# Tuning an antibody Fv against dihydroneopterin aldolase

The target is dihydroneopterin aldolase from Halobacteria: MPERNDLPSRPRTATMNESDDESEPADSTTATAPTTAETACFEAGIKFGTLYHQFAGTPVAPESAPSLARAMEASIENQPHCVDVTVDVRTDVLESELAGSAADYTELTGRFLEVEIVVNYEGREVVTQMAMEDGYPLMKVVSVSGRDADD

The starting Fv, with its heavy (H:) and light (L:) chains each numbered sequentially: VH: QVQLVQSGAEVKKPGSSVKVSCKASGGTDENNRVSWVRQAPGQGLEYLGYIFEQFNSANYNEKFKGRVTITADKSTSTAYMELSSLRSEDTAVYYCARNDYNDENPNHRYQVWGQGTMVTVSS VL: DVVMTQSPLSLPVTLGQPASISCRSSQSLGNSLLANRMNWFQQRPGQSPRRLIYKRSNRDSGVPDRFSGSGSGTDFTLKISRVEAEDVGVYYCMQRPHSRRTFGQGTKLEIK

Predicted starting complex, target first:
Amino acid sequence: MPERNDLPSRPRTATMNESDDESEPADSTTATAPTTAETACFEAGIKFGTLYHQFAGTPVAPESAPSLARAMEASIENQPHCVDVTVDVRTDVLESELAGSAADYTELTGRFLEVEIVVNYEGREVVTQMAMEDGYPLMKVVSVSGRDADD
Amino acid sequence: QVQLVQSGAEVKKPGSSVKVSCKASGGTDENNRVSWVRQAPGQGLEYLGYIFEQFNSANYNEKFKGRVTITADKSTSTAYMELSSLRSEDTAVYYCARNDYNDENPNHRYQVWGQGTMVTVSS
Amino acid sequence: DVVMTQSPLSLPVTLGQPASISCRSSQSLGNSLLANRMNWFQQRPGQSPRRLIYKRSNRDSGVPDRFSGSGSGTDFTLKISRVEAEDVGVYYCMQRPHSRRTFGQGTKLEIK
Repeated sequence: MPERNDLPSRPRTATMNESDDESEPADSTTATAPTTAETACFEAGIKFGTLYHQFAGTPVAPESAPSLARAMEASIENQPHCVDVTVDVRTDVLESELAGSAADYTELTGRFLEVEIVVNYEGREVVTQMAMEDGYPLMKVVSVSGRDADD
Repeated sequence: QVQLVQSGAEVKKPGSSVKVSCKASGGTDENNRVSWVRQAPGQGLEYLGYIFEQFNSANYNEKFKGRVTITADKSTSTAYMELSSLRSEDTAVYYCARNDYNDENPNHRYQVWGQGTMVTVSS
Repeated sequence: DVVMTQSPLSLPVTLGQPASISCRSSQSLGNSLLANRMNWFQQRPGQSPRRLIYKRSNRDSGVPDRFSGSGSGTDFTLKISRVEAEDVGVYYCMQRPHSRRTFGQGTKLEIK
């Protein structure tokens, strides 16, 4: 499939040029550039995705869980805009998993993790967290604060 | 290995501003942030805010928002803290601090502090 | 605002004996493992502060293993297993709930 042409950006609106003095609510169908806060949340989401996919499937046992958590933190904390990463690899959940098994380790998945990632993008600070909620390792934005950096 | 060197002591009049510098030598500069903390004579520590030097992206303790401005010049590895509308209760030693990683084991962390800058606000 | 309350404020200790410093947060955080990022600092006489413990229980590089941090919820503890002469100074806790960082009032450790 070849590249599609540029989308038409102006339905025949020649009759509705910038000359109208209208103060109607902003056109809800017109896309706008993302806000700094929206971009900051996206940055936080990228870091969550990187953390999860970089470490998911890693062998883990209760004895190795604390050092794995520190490695996960260090790996992501060095990335642009990352303020802080806090990881808890739940040893209580690992021990329950292994109690019914002959193995003394398992593979890291989201159900063993609690994570907080804080990002500051252009003056906006975003806090995101992941923990098990109703059987899911739920990732969510907890708060967005701060002010835009001046350009 | 990383060292933070702050600008010298200052004596200021009430209502004026002060700008303290914090220059880093050694270590890595990527994604490092500089925090600012002050300590009034005989008192404990009080947090002011931080900046990512590379992006000039700051965050402030709400208590000081509006009077504190934190900036950086990444080409010189220098962060700045400016406090405006000075009052006598702003007399304190002002510290910068930076988190870094051990060069031999990047998973090992340490924090470096500047030597402090005494700012005295008096008539 | 979050208030960090340290206990005791003055702690005289005999050389070689253990020491324990408590820090209590005025605000209970929901997910204490994720939201409680307790740090401990030491300030020796005439020196800049030095971080000892970050993220509740992790020692900064170069901090002796006689220092340990623990706690959960609102209650946190810094322990020194065997106090040495160089440990004289003021110790501060600091909690990082999101964008606010608040230090405790300090605990002065002295050798008897």

Every structure and outcome here reflects how a prediction model sees the interface, and none comes from an experiment.

## H:phenylalanine 55 to glutamine, H:asparagine 59 to lysine, H:arginine 109 to tyrosine

H:Phe55 rests on target Pro80 and His81, while H:Asn59 grazes Asn120 and Glu125. H:Arg109 pairs with target Glu73 and Glu77 and hydrogen-bonds to the Arg70 backbone. What happens when all three change?

Predicted binding is far weaker, and the starting design stays. The mutant cannot be placed reliably on the target, so contacts cannot show which mutation is responsible.

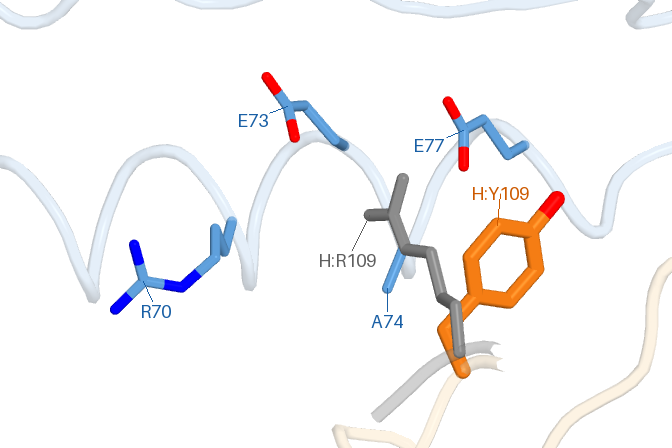
H:arginine 109 to tyrosine, overlaid on the earlier pose, with the old side chain gray, the new one orange, and target Arg70, Glu73 and Glu77 blue. In every panel, a dashed line is a polar contact in that particular model; some don't hold up in repeat predictions, and the text doesn't count them.

## L:asparagine 31 to aspartate

L:Asn31 has no lasting contact with the target. Does a negative charge here matter?

The mutation is predicted to be harmless but brings no gain, and it is not kept. Aspartate also finds no steady partner, although neighboring L:Ser32 gains a hydrogen bond to target Asp88.

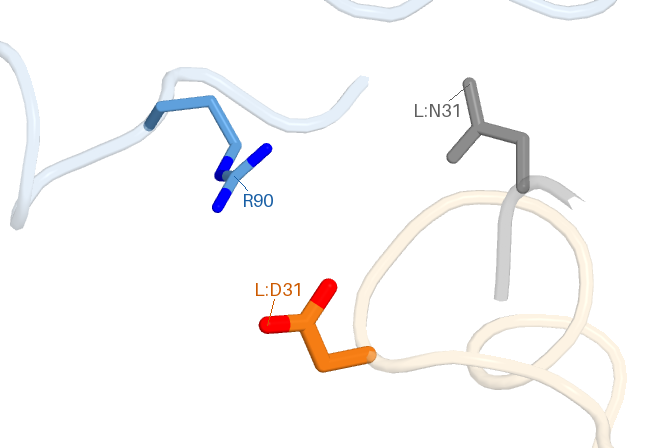
L:asparagine 31 to aspartate near target Arg90, with the old binder overlaid on the new pose.

## H:phenylalanine 52 to leucine

In CDR-H2, H:Phe52 lies against target His81, Cys82, Val83 and Asn120. How does a smaller hydrophobic side chain fare?

Predicted affinity is much higher, making this the best design so far. Leucine keeps the contacts with target His81 and Val83. H:Tyr50 now leans on target Glu125, and H:Ser57 trades hydrogen bonds to Asn120 and Gly123 for packing against Asn120. Removing the ring may let the loop settle more comfortably.

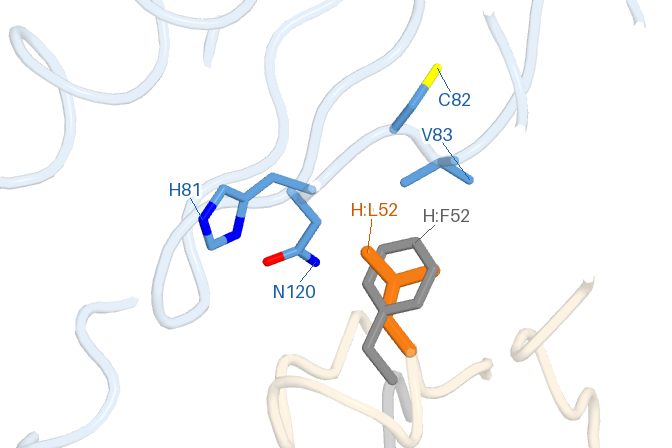
H:phenylalanine 52 to leucine, with target His81, Cys82, Val83 and Asn120.

## H:tyrosine 101 to leucine

H:Tyr101, in CDR-H3, hydrogen-bonds to target Glu77. What follows if its side chain can no longer do so?

Predicted binding is about the same, and tyrosine stays. Leucine only brushes target Glu77 and Asn78, and H:Arg109 loses its bond to the target's Arg70 backbone. These hydrogen bonds appear dispensable.

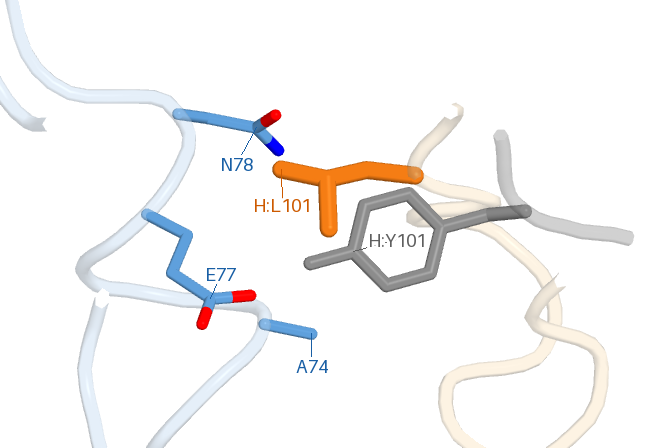
H:tyrosine 101 to leucine, with target Ala74, Glu77 and Asn78.

## H:phenylalanine 55 to glutamate, H:serine 57 to alanine, L:lysine 55 to tyrosine

H:Phe55 covers target Pro80 and His81, while H:Ser57 touches Asn120 and bonds to the Glu122 backbone. L:Lys55 forms salt bridges with target Glu73, Glu77 and Asp84, bonds to the Val85 backbone and touches Thr86. What does redistributing charge do?

The mutant is level by the score and is set aside. H:Glu55 still covers the same target residues and adds a bond to the His81 backbone. H:Ala57 makes little contact, and L:Tyr55 retains only target Thr86. New contacts, including one between the L:Leu33 backbone and target Glu114, may offset the lost salt bridges.

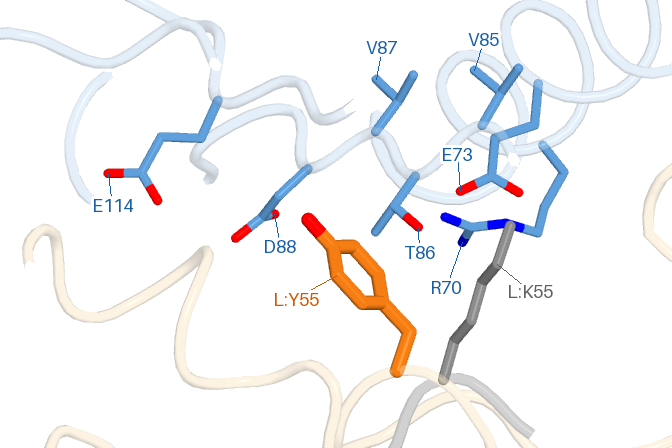
L:lysine 55 to tyrosine, with target Glu73, Val85 and Thr86.

## L:arginine 37 to asparagine

L:Arg37, in CDR-L1, forms a salt bridge with target Glu116. How does a shorter, neutral residue compare?

Predicted affinity hardly moves, so arginine remains. Asparagine hydrogen-bonds to target Thr86 and Glu116, suggesting that a neutral polar partner can serve here too.

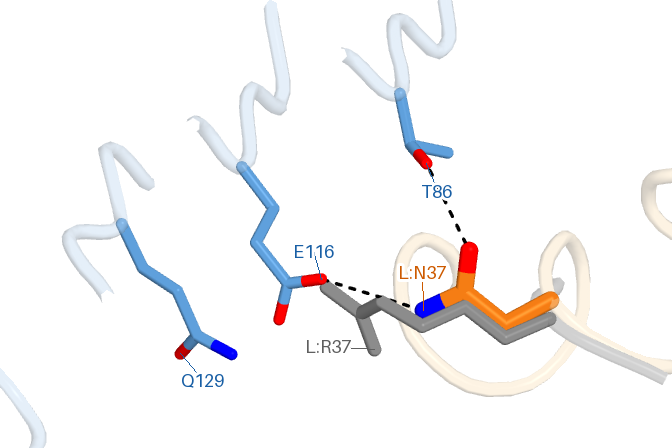
L:arginine 37 to asparagine, with target Thr86, Glu116 and Gln129.

## H:asparagine 59 to lysine

In the best design so far, H:Asn59 sits against target Glu125. What comes of placing a positive charge beside that acid?

The mutation is predicted to be very harmful and is dropped. The Fv adopts a different pose, in which lysine bonds to the backbone of target Glu77, Cys82 and Val83. The longer side chain may not fit the original arrangement, which could also help explain the first mutant.

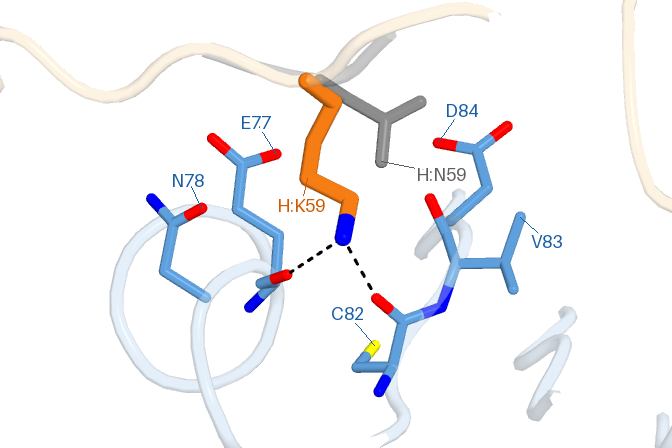
H:asparagine 59 to lysine, with target Glu77, Cys82 and Val83 and the old binder overlaid on the new pose.

## H:arginine 109 to leucine

H:Arg109 bridges to Glu73 and Glu77 on a target helix. It also bonds to the backbone of target Arg70, close to that residue's positive charge. What is the net effect of leucine?

Predicted binding is essentially unchanged, and arginine is retained. Leucine scarcely reaches target Glu77. Relief from repulsion may balance the lost attraction, or the salt bridges may simply contribute little.

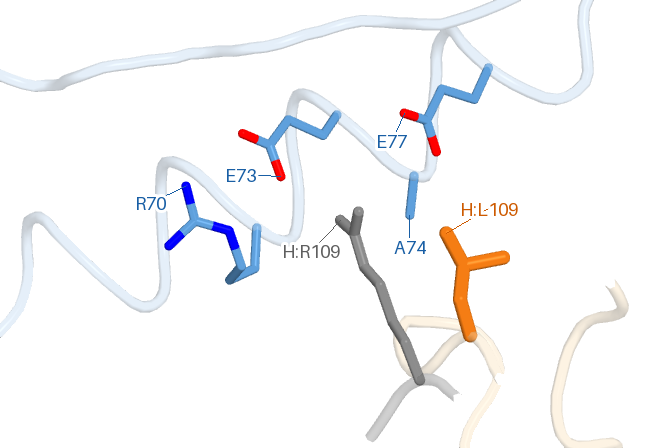
H:arginine 109 to leucine, with target Arg70, Glu73 and Glu77.

## H:asparagine 32 to arginine, H:phenylalanine 55 to methionine, L:asparagine 36 to methionine

H:Asn32 has no steady partner, H:Phe55 lies on target Pro80 and His81, and L:Asn36 just reaches target Asp88. How do three long, flexible side chains do?

This mutant is superior by the score and becomes the best design so far. L:Met36 extends along target Thr86, Val87 and Asp88, H:Met55 preserves the ring's contacts, and H:Arg32 stays unengaged. H:Leu52 also picks up target Cys82. Added packing along the strand is a plausible cause, but no mutation here is tested alone.

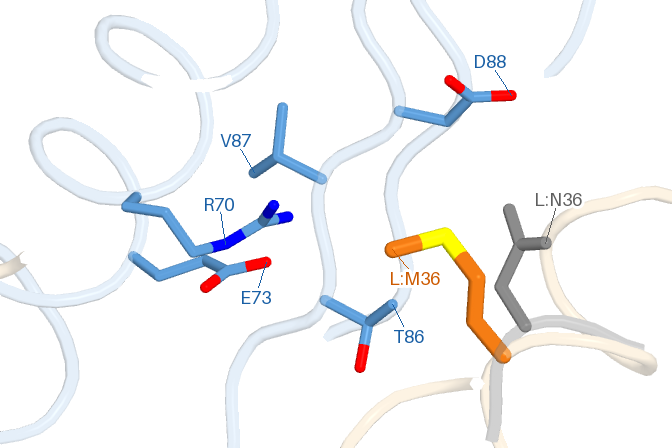
L:asparagine 36 to methionine, with target Thr86, Val87 and Asp88.

## H:alanine 58 to threonine, H:asparagine 107 to glutamate, L:serine 32 to arginine

The H:Ala58 backbone bonds to target Asn120. H:Asn107 bonds to target Ser67 and touches Arg70, while L:Ser32 bonds to target Asp88. Do larger polar residues make a difference?

Predicted affinity is similar, and none is carried forward. The bonds to target Asn120 and Ser67 persist. L:Arg32 forms a salt bridge with target Asp88 but also presses against positively charged Arg90, which may cancel the benefit.

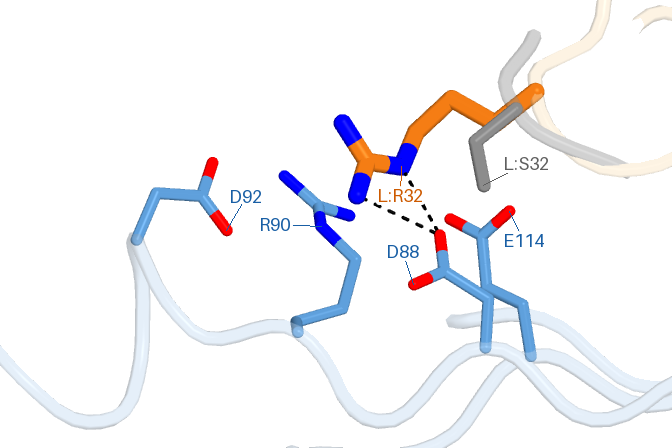
L:serine 32 to arginine, with target Asp88 and Arg90.

## H:asparagine 99 to lysine

H:Asn99, in CDR-H3, makes no consistent target contact. What does a longer, positive side chain change?

The mutant ties by the score and is not adopted. Lysine pairs with target Glu77, and L:Lys55 with Asp84, while L:His98 loses its packing on target Asp84 and Val118. That loss, or the cost of stripping water from charges, may offset the new salt bridges.

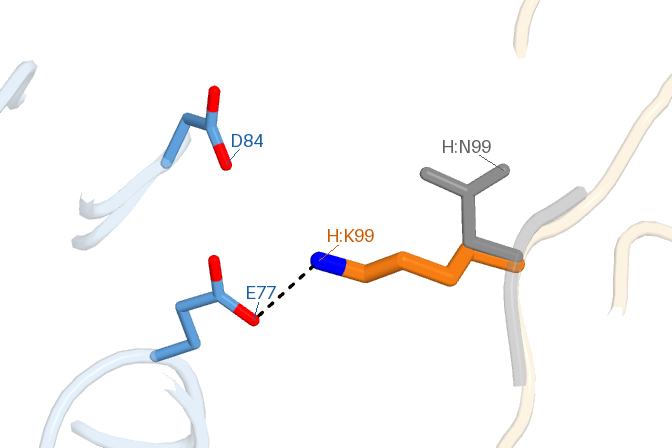
H:asparagine 99 to lysine, with target Glu77 and Asp84.

## H:arginine 33 to asparagine, H:tyrosine 50 to phenylalanine, L:arginine 37 to lysine

H:Arg33 and H:Tyr50 both lean on target Val83. The arginine also bonds to its backbone, and the tyrosine to target Asn120 and Glu125. L:Arg37 pairs with target Glu116. How does trimming all three play out?

Predicted binding is weaker, and the mutant is discarded. H:Asn33 hardly meets target Val83, H:Phe50 keeps its packing without the hydrogen bonds, and H:Ala58 loses its bond to target Asn120. L:Lys37 preserves the salt bridge, so the heavy-chain losses seem the likelier cause, though neither mutation is isolated.

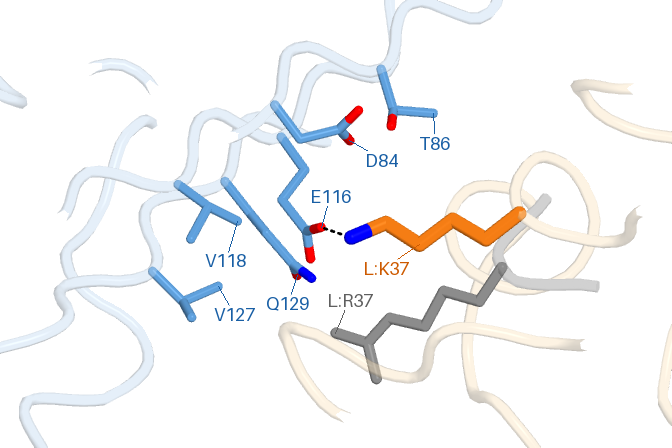
L:arginine 37 to lysine, with target Thr86 and Glu116.

## L:histidine 98 to leucine

L:His98, in CDR-L3, rests against target Asp84 and Val118. How does a purely hydrophobic residue suit this spot?

The mutation is predicted to be harmless, without improving anything, so histidine stays. Leucine shifts to target Val127, and H:Ser57 gains a bond to target Asn120. One packing arrangement seems to substitute for another.

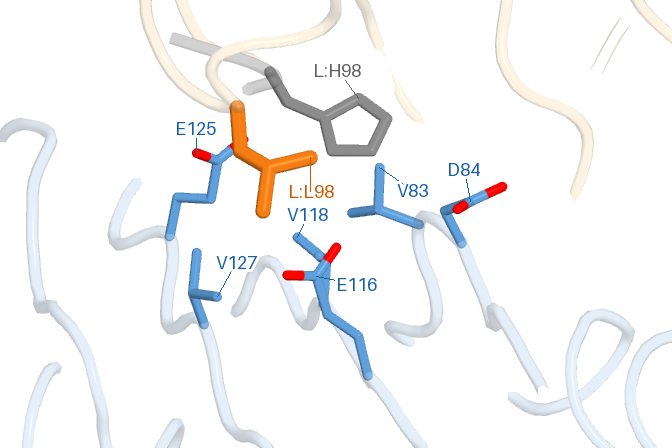
L:histidine 98 to leucine, with target Asp84, Val118 and Val127.

## H:methionine 55 to tyrosine, L:serine 32 to arginine, L:serine 99 to alanine

H:Met55 covers target Pro80 and His81, L:Ser32 bonds to target Asp88, and L:Ser99 skims target Glu125 and Ser145. Where does this combination land?

Predicted affinity is about equal, and the best design so far stands. H:Tyr55 and L:Ala99 reproduce their predecessors' contacts, while H:Arg109 loses its bridge to target Glu77. L:Arg32 again meets both Asp88 and Arg90 on the target, probably mixing attraction with repulsion.

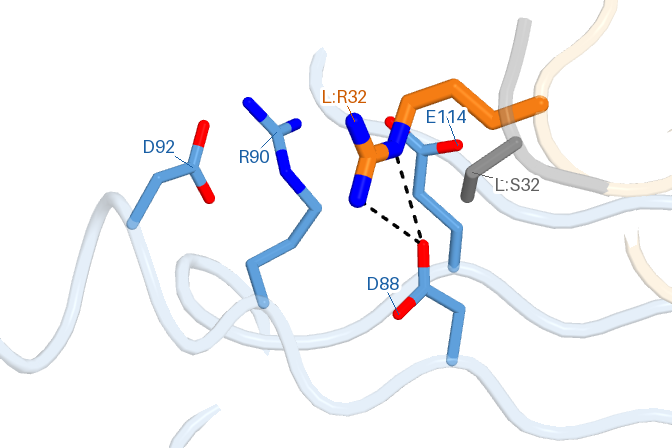
L:serine 32 to arginine, with target Asp88, Arg90, Asp92 and Glu114.

## What this target wants from a binder

The overall best design combines H:phenylalanine 52 to leucine, H:asparagine 32 to arginine, H:phenylalanine 55 to methionine and L:asparagine 36 to methionine. Its predicted binding is far stronger than the starting design's, and its interface is modelled with confidence.

Its sequence is: VH: QVQLVQSGAEVKKPGSSVKVSCKASGGTDENRRVSWVRQAPGQGLEYLGYILEQMNSANYNEKFKGRVTITADKSTSTAYMELSSLRSEDTAVYYCARNDYNDENPNHRYQVWGQGTMVTVSS VL: DVVMTQSPLSLPVTLGQPASISCRSSQSLGNSLLAMRMNWFQQRPGQSPRRLIYKRSNRDSGVPDRFSGSGSGTDFTLKISRVEAEDVGVYYCMQRPHSRRTFGQGTKLEIK

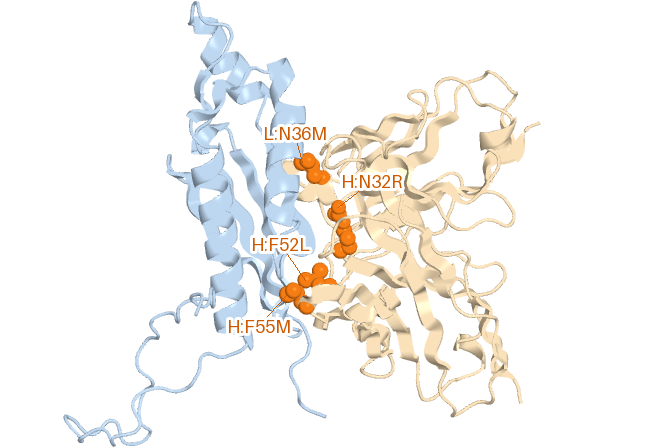
The final complex, with the target pale blue, the binder pale orange and the mutated side chains as orange spheres.

The predictions favor a close fit around target His81, Val83, Asn120 and Glu125. That means leucine over phenylalanine at H:52 and, probably, the hydrogen bonds of H:Arg33 and H:Tyr50. Methionine at L:36 appears to suit the target strand from Thr86 to Asp88, while H:55 accepts varied side chains that cover target Pro80 and His81.

Charge pairing seems less decisive. Removing salt bridges at H:109 or L:37, or adding them at H:99 or L:32, leaves predicted affinity about the same. The changes the predictions argue against are lysine at H:59 and the combined trimming of H:Arg33, H:Tyr50 and L:Arg37.